We start with a 64-residue minibinder that has no settled position on its target, the tRNA threonylcarbamoyladenosine biosynthesis protein TsaB from Cardinium. Every structure and binding effect here comes from computation, with nothing measured.

The target sequence is: MSLILSIETATAACSVALHHAGKLITHTELLIDRSHSEYLMPIIEDLLKNSHYDRKSLAAIAISSGPGSFTGLRIGTAVGKGLCYGLDIPLISVGTLEAMAYGMRPFVNGDTLLCPAIDARRNAIYTLIADQSGQIKRSTHVALLDSKVYRDALPGGPLLFFGDGVLKCKTLLMEHQNIHFIEQVVPSAIQIGYLAFAKFQQQLWENIASYTPYYLSQFQEK

The starting binder is: DFYEKLFEVLVKAADNPEKHKENIKRLINLFIKYGELKRNGTSIDFTLEDVKEEFEEVKKEVAQ

This is the structural model for those sequences.
Amino acid sequence: MSLILSIETATAACSVALHHAGKLITHTELLIDRSHSEYLMPIIEDLLKNSHYDRKSLAAIAISSGPGSFTGLRIGTAVGKGLCYGLDIPLISVGTLEAMAYGMRPFVNGDTLLCPAIDARRNAIYTLIADQSGQIKRSTHVALLDSKVYRDALPGGPLLFFGDGVLKCKTLLMEHQNIHFIEQVVPSAIQIGYLAFAKFQQQLWENIASYTPYYLSQFQEK
Amino acid sequence: DFYEKLFEVLVKAADNPEKHKENIKRLINLFIKYGELKRNGTSIDFTLEDVKEEFEEVKKEVAQ
């Protein structure tokens, strides 16, 4: 039995999801500022009780690894580790931007490049570039929006930027006719759980004792 | 309120999880016990004072 509880806390949104054999059973999402510490454990407990699953039936805990909010990622990681220790089950991590891109794939045509975007503080976003098949064209990086350098380095062709980072990058990028924006897309435990199931089948566990997420730390583009 | 206190200590313990492994387990059990008391008003096996007493002990240990 492969019952996976997934936790997403990389942005202001907080969500949990339950997947059985790779299928979504149920989820809860809170879009309230300052929600993570007060509500994460209560919504996990309610989700299990309302779905009639015993927490002892859990086979793994999945968490988003970031990048994202320092406070949010610390809380999700602490709860994830605590559940793994308390239930003696593995921890799985899934990249936040990879999960966002995964969820958008069905809604674009085949030549559109997917650029999930999360606020990175200052004048920057965290982003990546993936195609509709899920292949990563440019891995997770920090895009500096201080000048047109980032804009001029983007690949040609249709690009879709989506997520809370759009507010920062839209002004710099909106003059390009081939770039489109969807602001109101949040990271979600639903997509974390789908990608976590693939890792579960391959037994790709984190070392719970040493695991740390990507906080709002800097990345270099390679 | 008490969930927030539990979370604050759990987050601190998870910053050094090798040092605090046993206290992390205790904190998860305290979350579960407190949730039961909030939902049912009472429990056969423990009281709110039992939960609060153990929490203060764990809080001190994590602070060390």
């Amino acid at each position: 039995m492969s019952l996976i509880l997934s936790i997403e806390t990389a942005t202001a949104a907080c969500s949990v999801a339950l997947h059985h054999a790779g299928k979504l059973i149920t989820h809860t999402e809170l879009l309230i500022d300052r929600s993570h510490s007060e509500y994460l454990m209560p919504i996990i407990e309610d989700l299990l009780k309302n779905s009639h699953y015993d927490r002892k039936s859990l086979a793994a805990i999945a968490i988003s690894s970031g990048p994202g909010s320092f406070t949010g990622l610390r809380i999700g990681t602490a709860v994830g580790k605590g559940l793994c220790y308390g239930l003696d089950i593995p921890l799985i991590s899934v990249g936040t931007l990879e999960a966002m891109a995964y969820g958008m794939r069905p809604f674009v045509n085949g030549d559109t490049l997917l650029c999930p975007a999360i606020d990175a503080r200052r004048n920057a976003i965290y982003t990546l570039i993936a195609d509709q098949s899920g292949q990563i064209k440019r891995s997770t990086h920090v895009a500096l929006l201080d000048s047109k350098v980032y804009r001029d380095a983007l690949p040609g062709g249709p690009l879709l930027f989506f997520g809370d980072g759009v507010l920062k990058c839209k002004t710099l990028l909106m003059e390009h006719q081939n770039i489109h924006f969807i602001e109101q897309v949040v990271p979600s435990a639903i997509q974390i759980g789908y990608l976590a199931f693939a890792k579960f089948q391959q037994q790709l566990w984190e070392n719970i004792a040493s695991y740390t997420p990507y906080y709002l730390s800097q990345f270099q583009e390679k | 309120d008490f969930y927030e206190k539990l979370f604050e200590v759990l987050v601190k313990a998870a910053d050094n999880p090798e040092k605090h492994k046993e206290n992390i387990k205790r904190l998860i059990n305290l979350f579960i016990k407190y949730g039961e008391l909030k939902r049912n008003g009472t429990s056969i096996d423990f009281t709110l004072e039992d939960v609060k007493e153990e929490f203060e002990e764990v809080k001190k240990e994590v602070a060390q």

Each trial makes one change to the best binder so far, which we call the parent.

We begin with K25F, in the binder's second helix. With the parent's placement uncertain, the lysine has no contacts we can trust. The variant scores below the parent. It has no reliable placement either, so contacts cannot explain the result, and K25 stays.

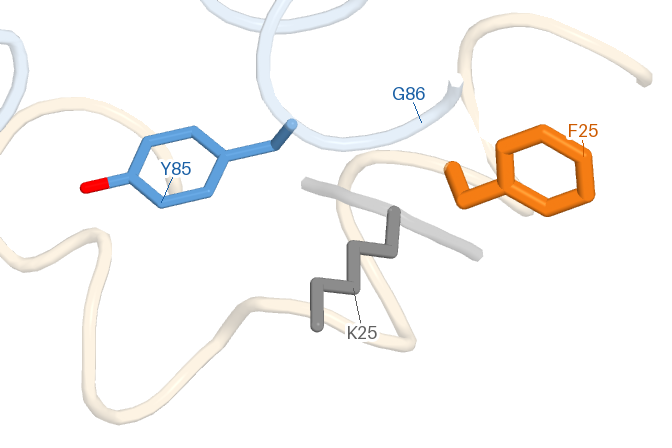
K25F near target Y85 and G86, with the old side chain in gray, the new one in orange and target residues in blue. Each close-up shows one of several predicted models, with close polar atoms joined by dashes; a bond that most other predictions lack is treated as absent in the text.

P17A also falls in the second helix, at a proline whose partners are equally uncertain. Predicted binding is stronger, and this variant becomes the parent. The binder now takes a definite position, with A17 against target Y85 and A209. Proline restricts the backbone and lacks an amide hydrogen, so alanine may let this end of the helix settle more comfortably.

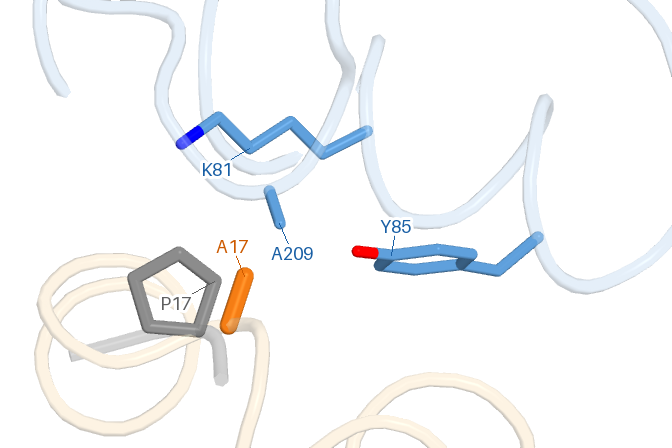
P17A with target K81, Y85 and A209.

In the first helix, L10F replaces a leucine that rests on target A78 and V79. The change is predicted to be harmful, and we keep leucine. With phenylalanine, the binder loses its defined position. A rigid ring is probably too bulky for a spot where the target helix comes so close.

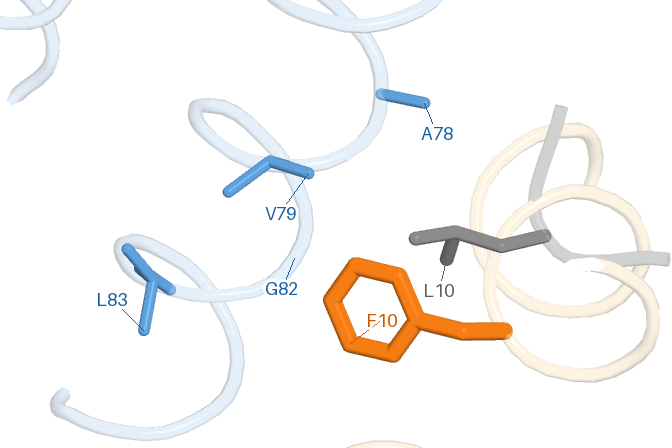
L10F beside target A78, V79, G82 and L83.

D1S alters the binder's first residue, an aspartate lying near the negatively charged target E38. Predicted binding is much stronger, so the serine is carried forward. S1 forms a hydrogen bond with E38. The likely benefit is twofold: repulsion between acids disappears, and a hydroxyl gives the glutamate a partner.

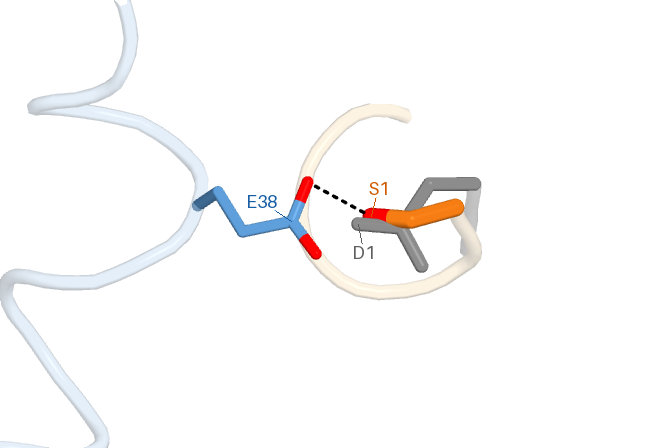
D1S next to target E38.

H20Y changes a second-helix histidine that makes no consistent contact with the target. It scores about level with the parent, which we retain. The tyrosine finds no lasting partner either. Elsewhere, the backbone of binder A14 gains a hydrogen bond to target K81, without evident benefit.

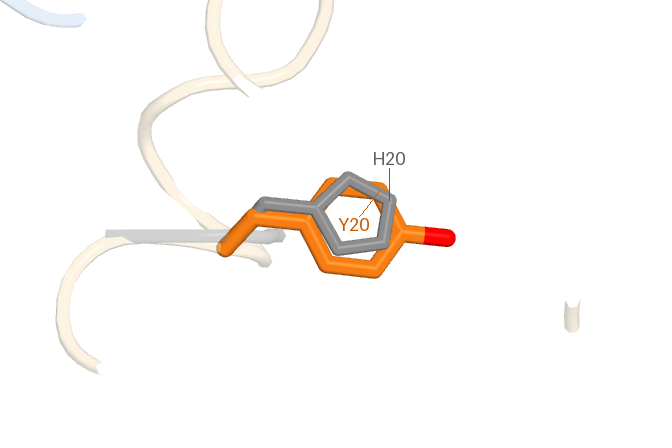
H20Y, with no target residue close enough to be drawn.

R39F replaces a second-helix arginine with mixed surroundings: it forms a salt bridge with target E45 but lies near the positive target K49. The variant scores far below the parent, and arginine stays. F39 leans on K49, but the salt bridge is gone, as is the hydrogen bond from binder S1 to target E38. Those polar interactions seem to outweigh any relief from repulsion.

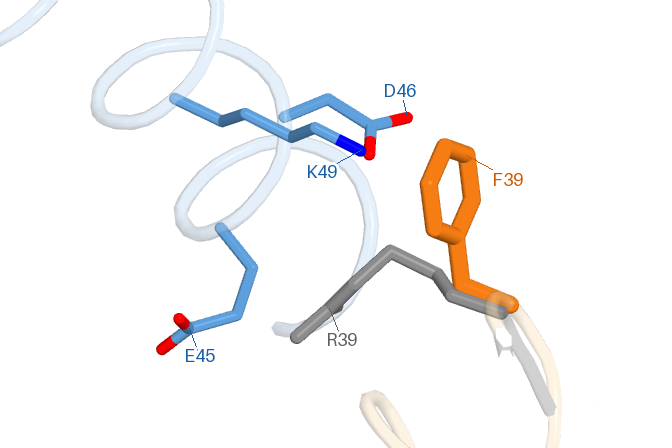
R39F with target E45, D46 and K49.

L10M returns to the leucine lying against target A78 and V79. Predicted binding is much weaker, so the change is dropped. Methionine keeps the contact with A78 but loses V79. Taken with the phenylalanine result, this suggests that being hydrophobic is not enough here, and that leucine's compact, branched shape matters.

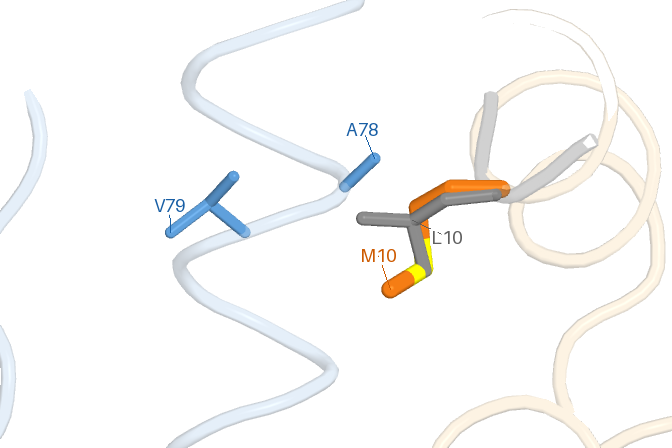
L10M beside target A78 and V79.

One helical turn away, F7M replaces a phenylalanine that touches target S37, I75 and V79. This variant scores far above the parent and takes its place. Methionine touches the same residues, while binder E4 now meets target S37 and the backbone of binder A14 hydrogen-bonds to target K81. A flexible chain may fit this patch better than a ring, letting the whole helix seat more closely.

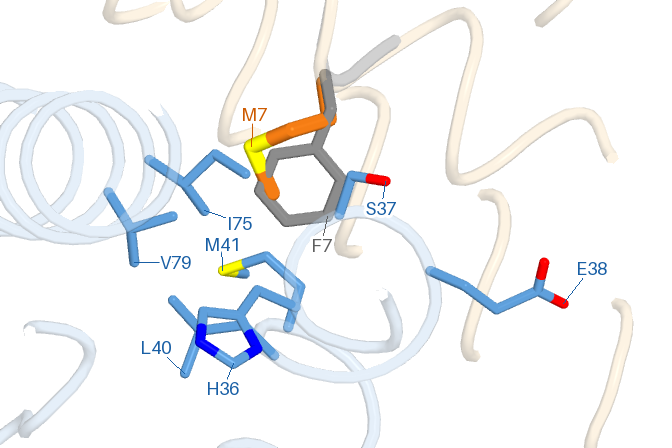
F7M among target H36, S37, E38, L40, M41, I75 and V79.

Y3D puts an acid in place of a first-helix tyrosine that lies on target E38 and P42. Predicted binding is essentially unchanged, and the parent stands. Aspartate keeps both partners, so the ring appears dispensable. The contacts do not explain why an acid near E38 is tolerated at this position.

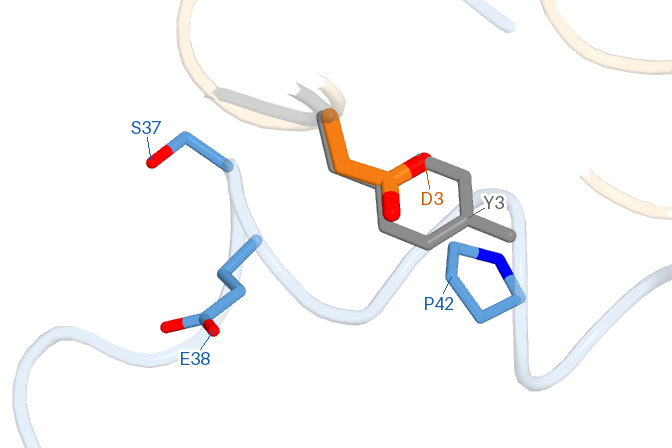
Y3D with target S37, E38 and P42.

Y3H tries a smaller ring in place of that tyrosine, over target E38 and P42. The change is predicted to be harmless, though it offers no gain and is not kept. Histidine reaches the same residues, which suggests a position that accepts quite different sizes and polarities.

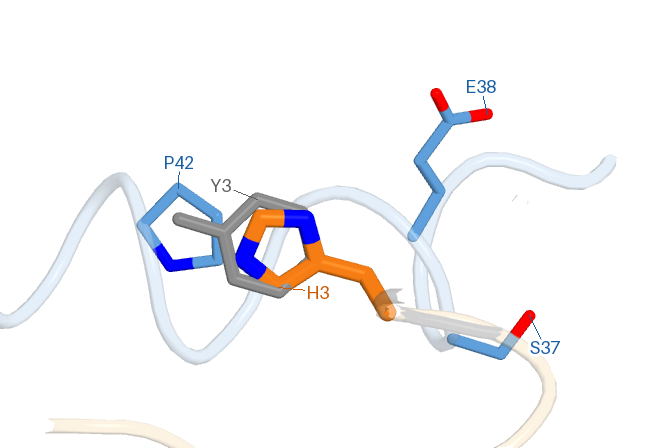
Y3H with target S37, E38 and P42.

Back in the second helix, I32F enlarges an isoleucine that touches target R55. The variant and parent score about alike, so isoleucine remains. The ring spreads across target M41, E45, R55 and L83, and binder R39 comes against target K49, but binder A14 loses its hydrogen bond to target K81. Gains and losses may cancel; a broader contact need not be a better one.

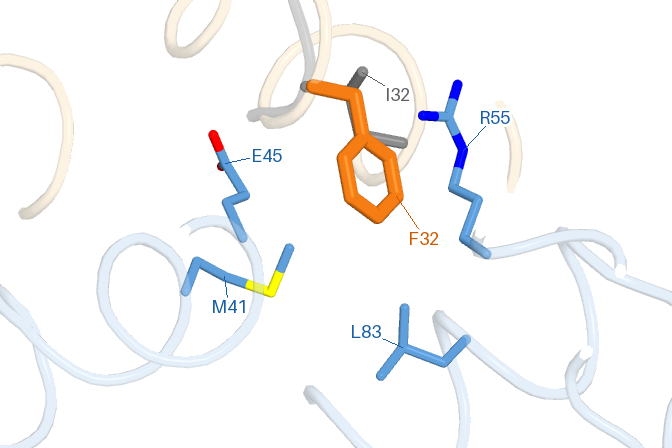
I32F among target M41, E45, R55 and L83.

D15N removes the charge from a first-helix aspartate that forms a salt bridge with target R74. Predicted binding hardly moves, and we stay with the parent. Asparagine only grazes R74, and binder E4 loses its contact with target S37. The salt bridge may contribute little, as often happens when water competes for the charges.

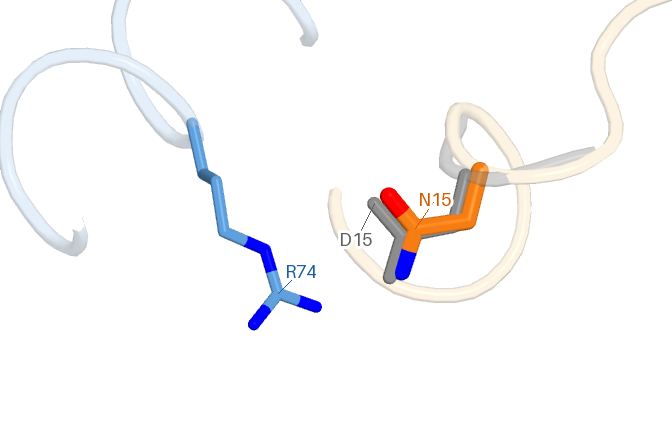
D15N next to target R74.

D15E lengthens the same aspartate, the partner of target R74, while preserving its charge. It scores on a par with the parent and is set aside. Glutamate maintains the salt bridge, so the extra reach apparently adds nothing.

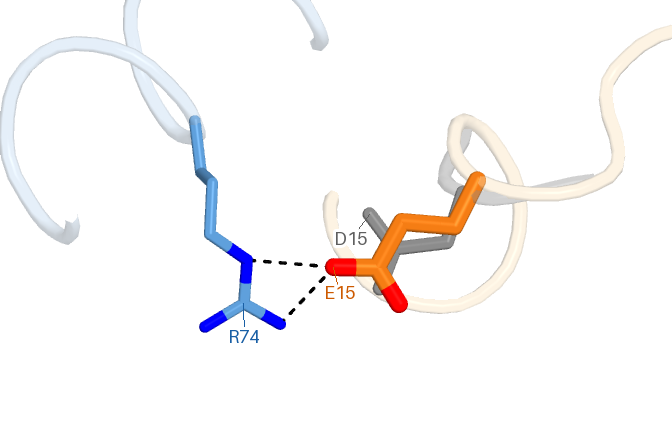
D15E next to target R74.

E18K reverses the charge of a second-helix glutamate that just brushes target A209. The predicted effect is neutral, and glutamate stays. Lysine makes the same glancing contact, probably too peripheral for either charge to matter.

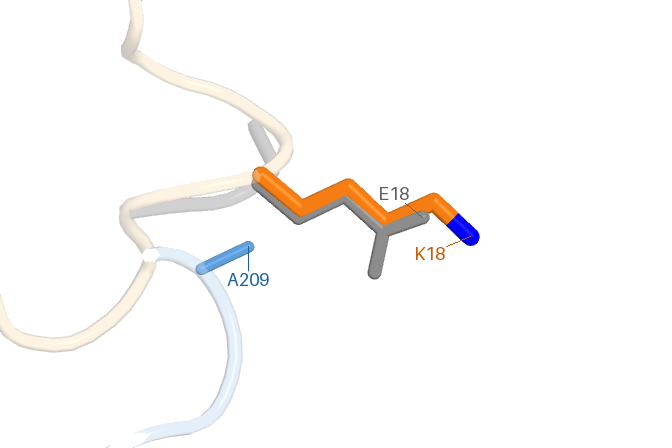
E18K near target A209.

D15F exchanges the aspartate paired with target R74 for an aromatic residue. Predicted binding is about the same, leaving the parent in place. The ring lies against target R74, T77, T212 and P213. This packing could replace the salt bridge, but since asparagine also holds level, the simpler reading is that position 15 is permissive.

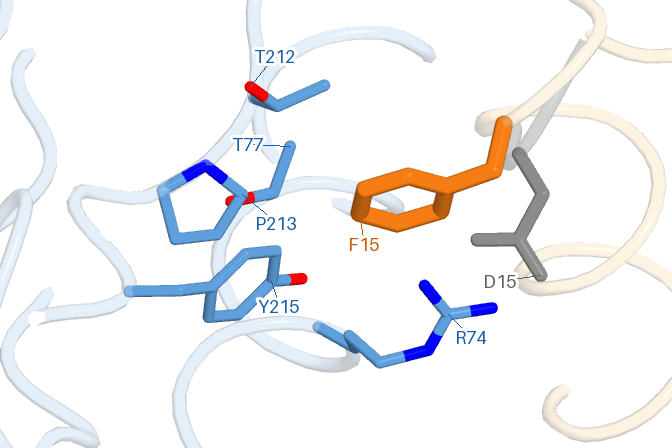
D15F with target R74, T77, T212, P213 and Y215.

A17F enlarges the alanine that, in this parent, rests on target A209. The variant scores neither clearly above nor below the parent, and alanine is retained. F17 contacts target K81, Y85, I208 and A209. Binder E18 also settles against A209, and binder E22 touches and hydrogen-bonds to Y85. Meanwhile, binder V11 loses target A78, binder I24 loses Y85, and the backbone bond from binder A14 to K81 disappears. The ring seems to redistribute contacts without improving the overall fit.

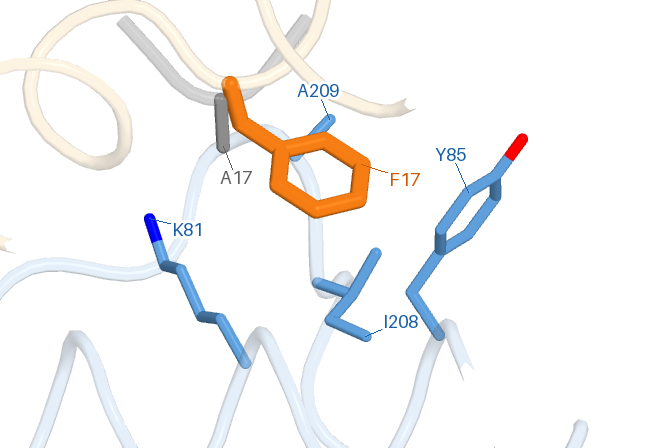
A17F among target K81, Y85, I208 and A209.

The best design in the series is therefore D1S+F7M+P17A. It has a confidently modelled interface, and its predicted binding is much stronger than that of the start.

Its sequence is: SFYEKLMEVLVKAADNAEKHKENIKRLINLFIKYGELKRNGTSIDFTLEDVKEEFEEVKKEVAQ

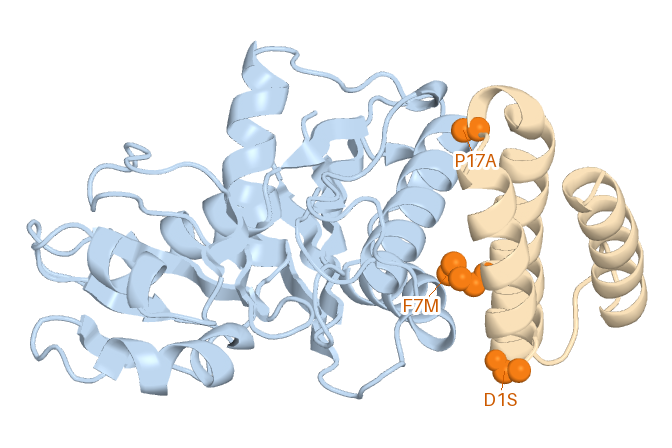
The whole final complex, with the target in pale blue, the binder in pale orange and the side chains of D1S+F7M+P17A as orange spheres.

So what does this target want from a binder? The predictions favor a closely fitted hydrophobic face on the first helix, where binder M7, L10, V11 and A14 cover target I75, A78 and V79. Shape appears decisive: position 7 prefers methionine to phenylalanine, while position 10 prefers leucine to either. On the second helix, alanine is favored over proline at 17, and phenylalanine does about as well as alanine. Binder K21, I24 and K25 gather around target Y85, while binder I28, F31 and I32 meet target G82, M41 and R55 respectively, though most of these positions were not varied.

Among the polar contacts, the predictions favor a small, neutral hydrogen-bond donor at binder position 1, facing target E38, and arginine at 39, facing target E45. Binder positions 3, 15, 18, 20 and 32 tolerate the changes tried without gaining from them. What the predictions advise against is an acid at 1, proline at 17, and replacing L10 or R39 with an aromatic ring in the hope that more bulk will give a better fit.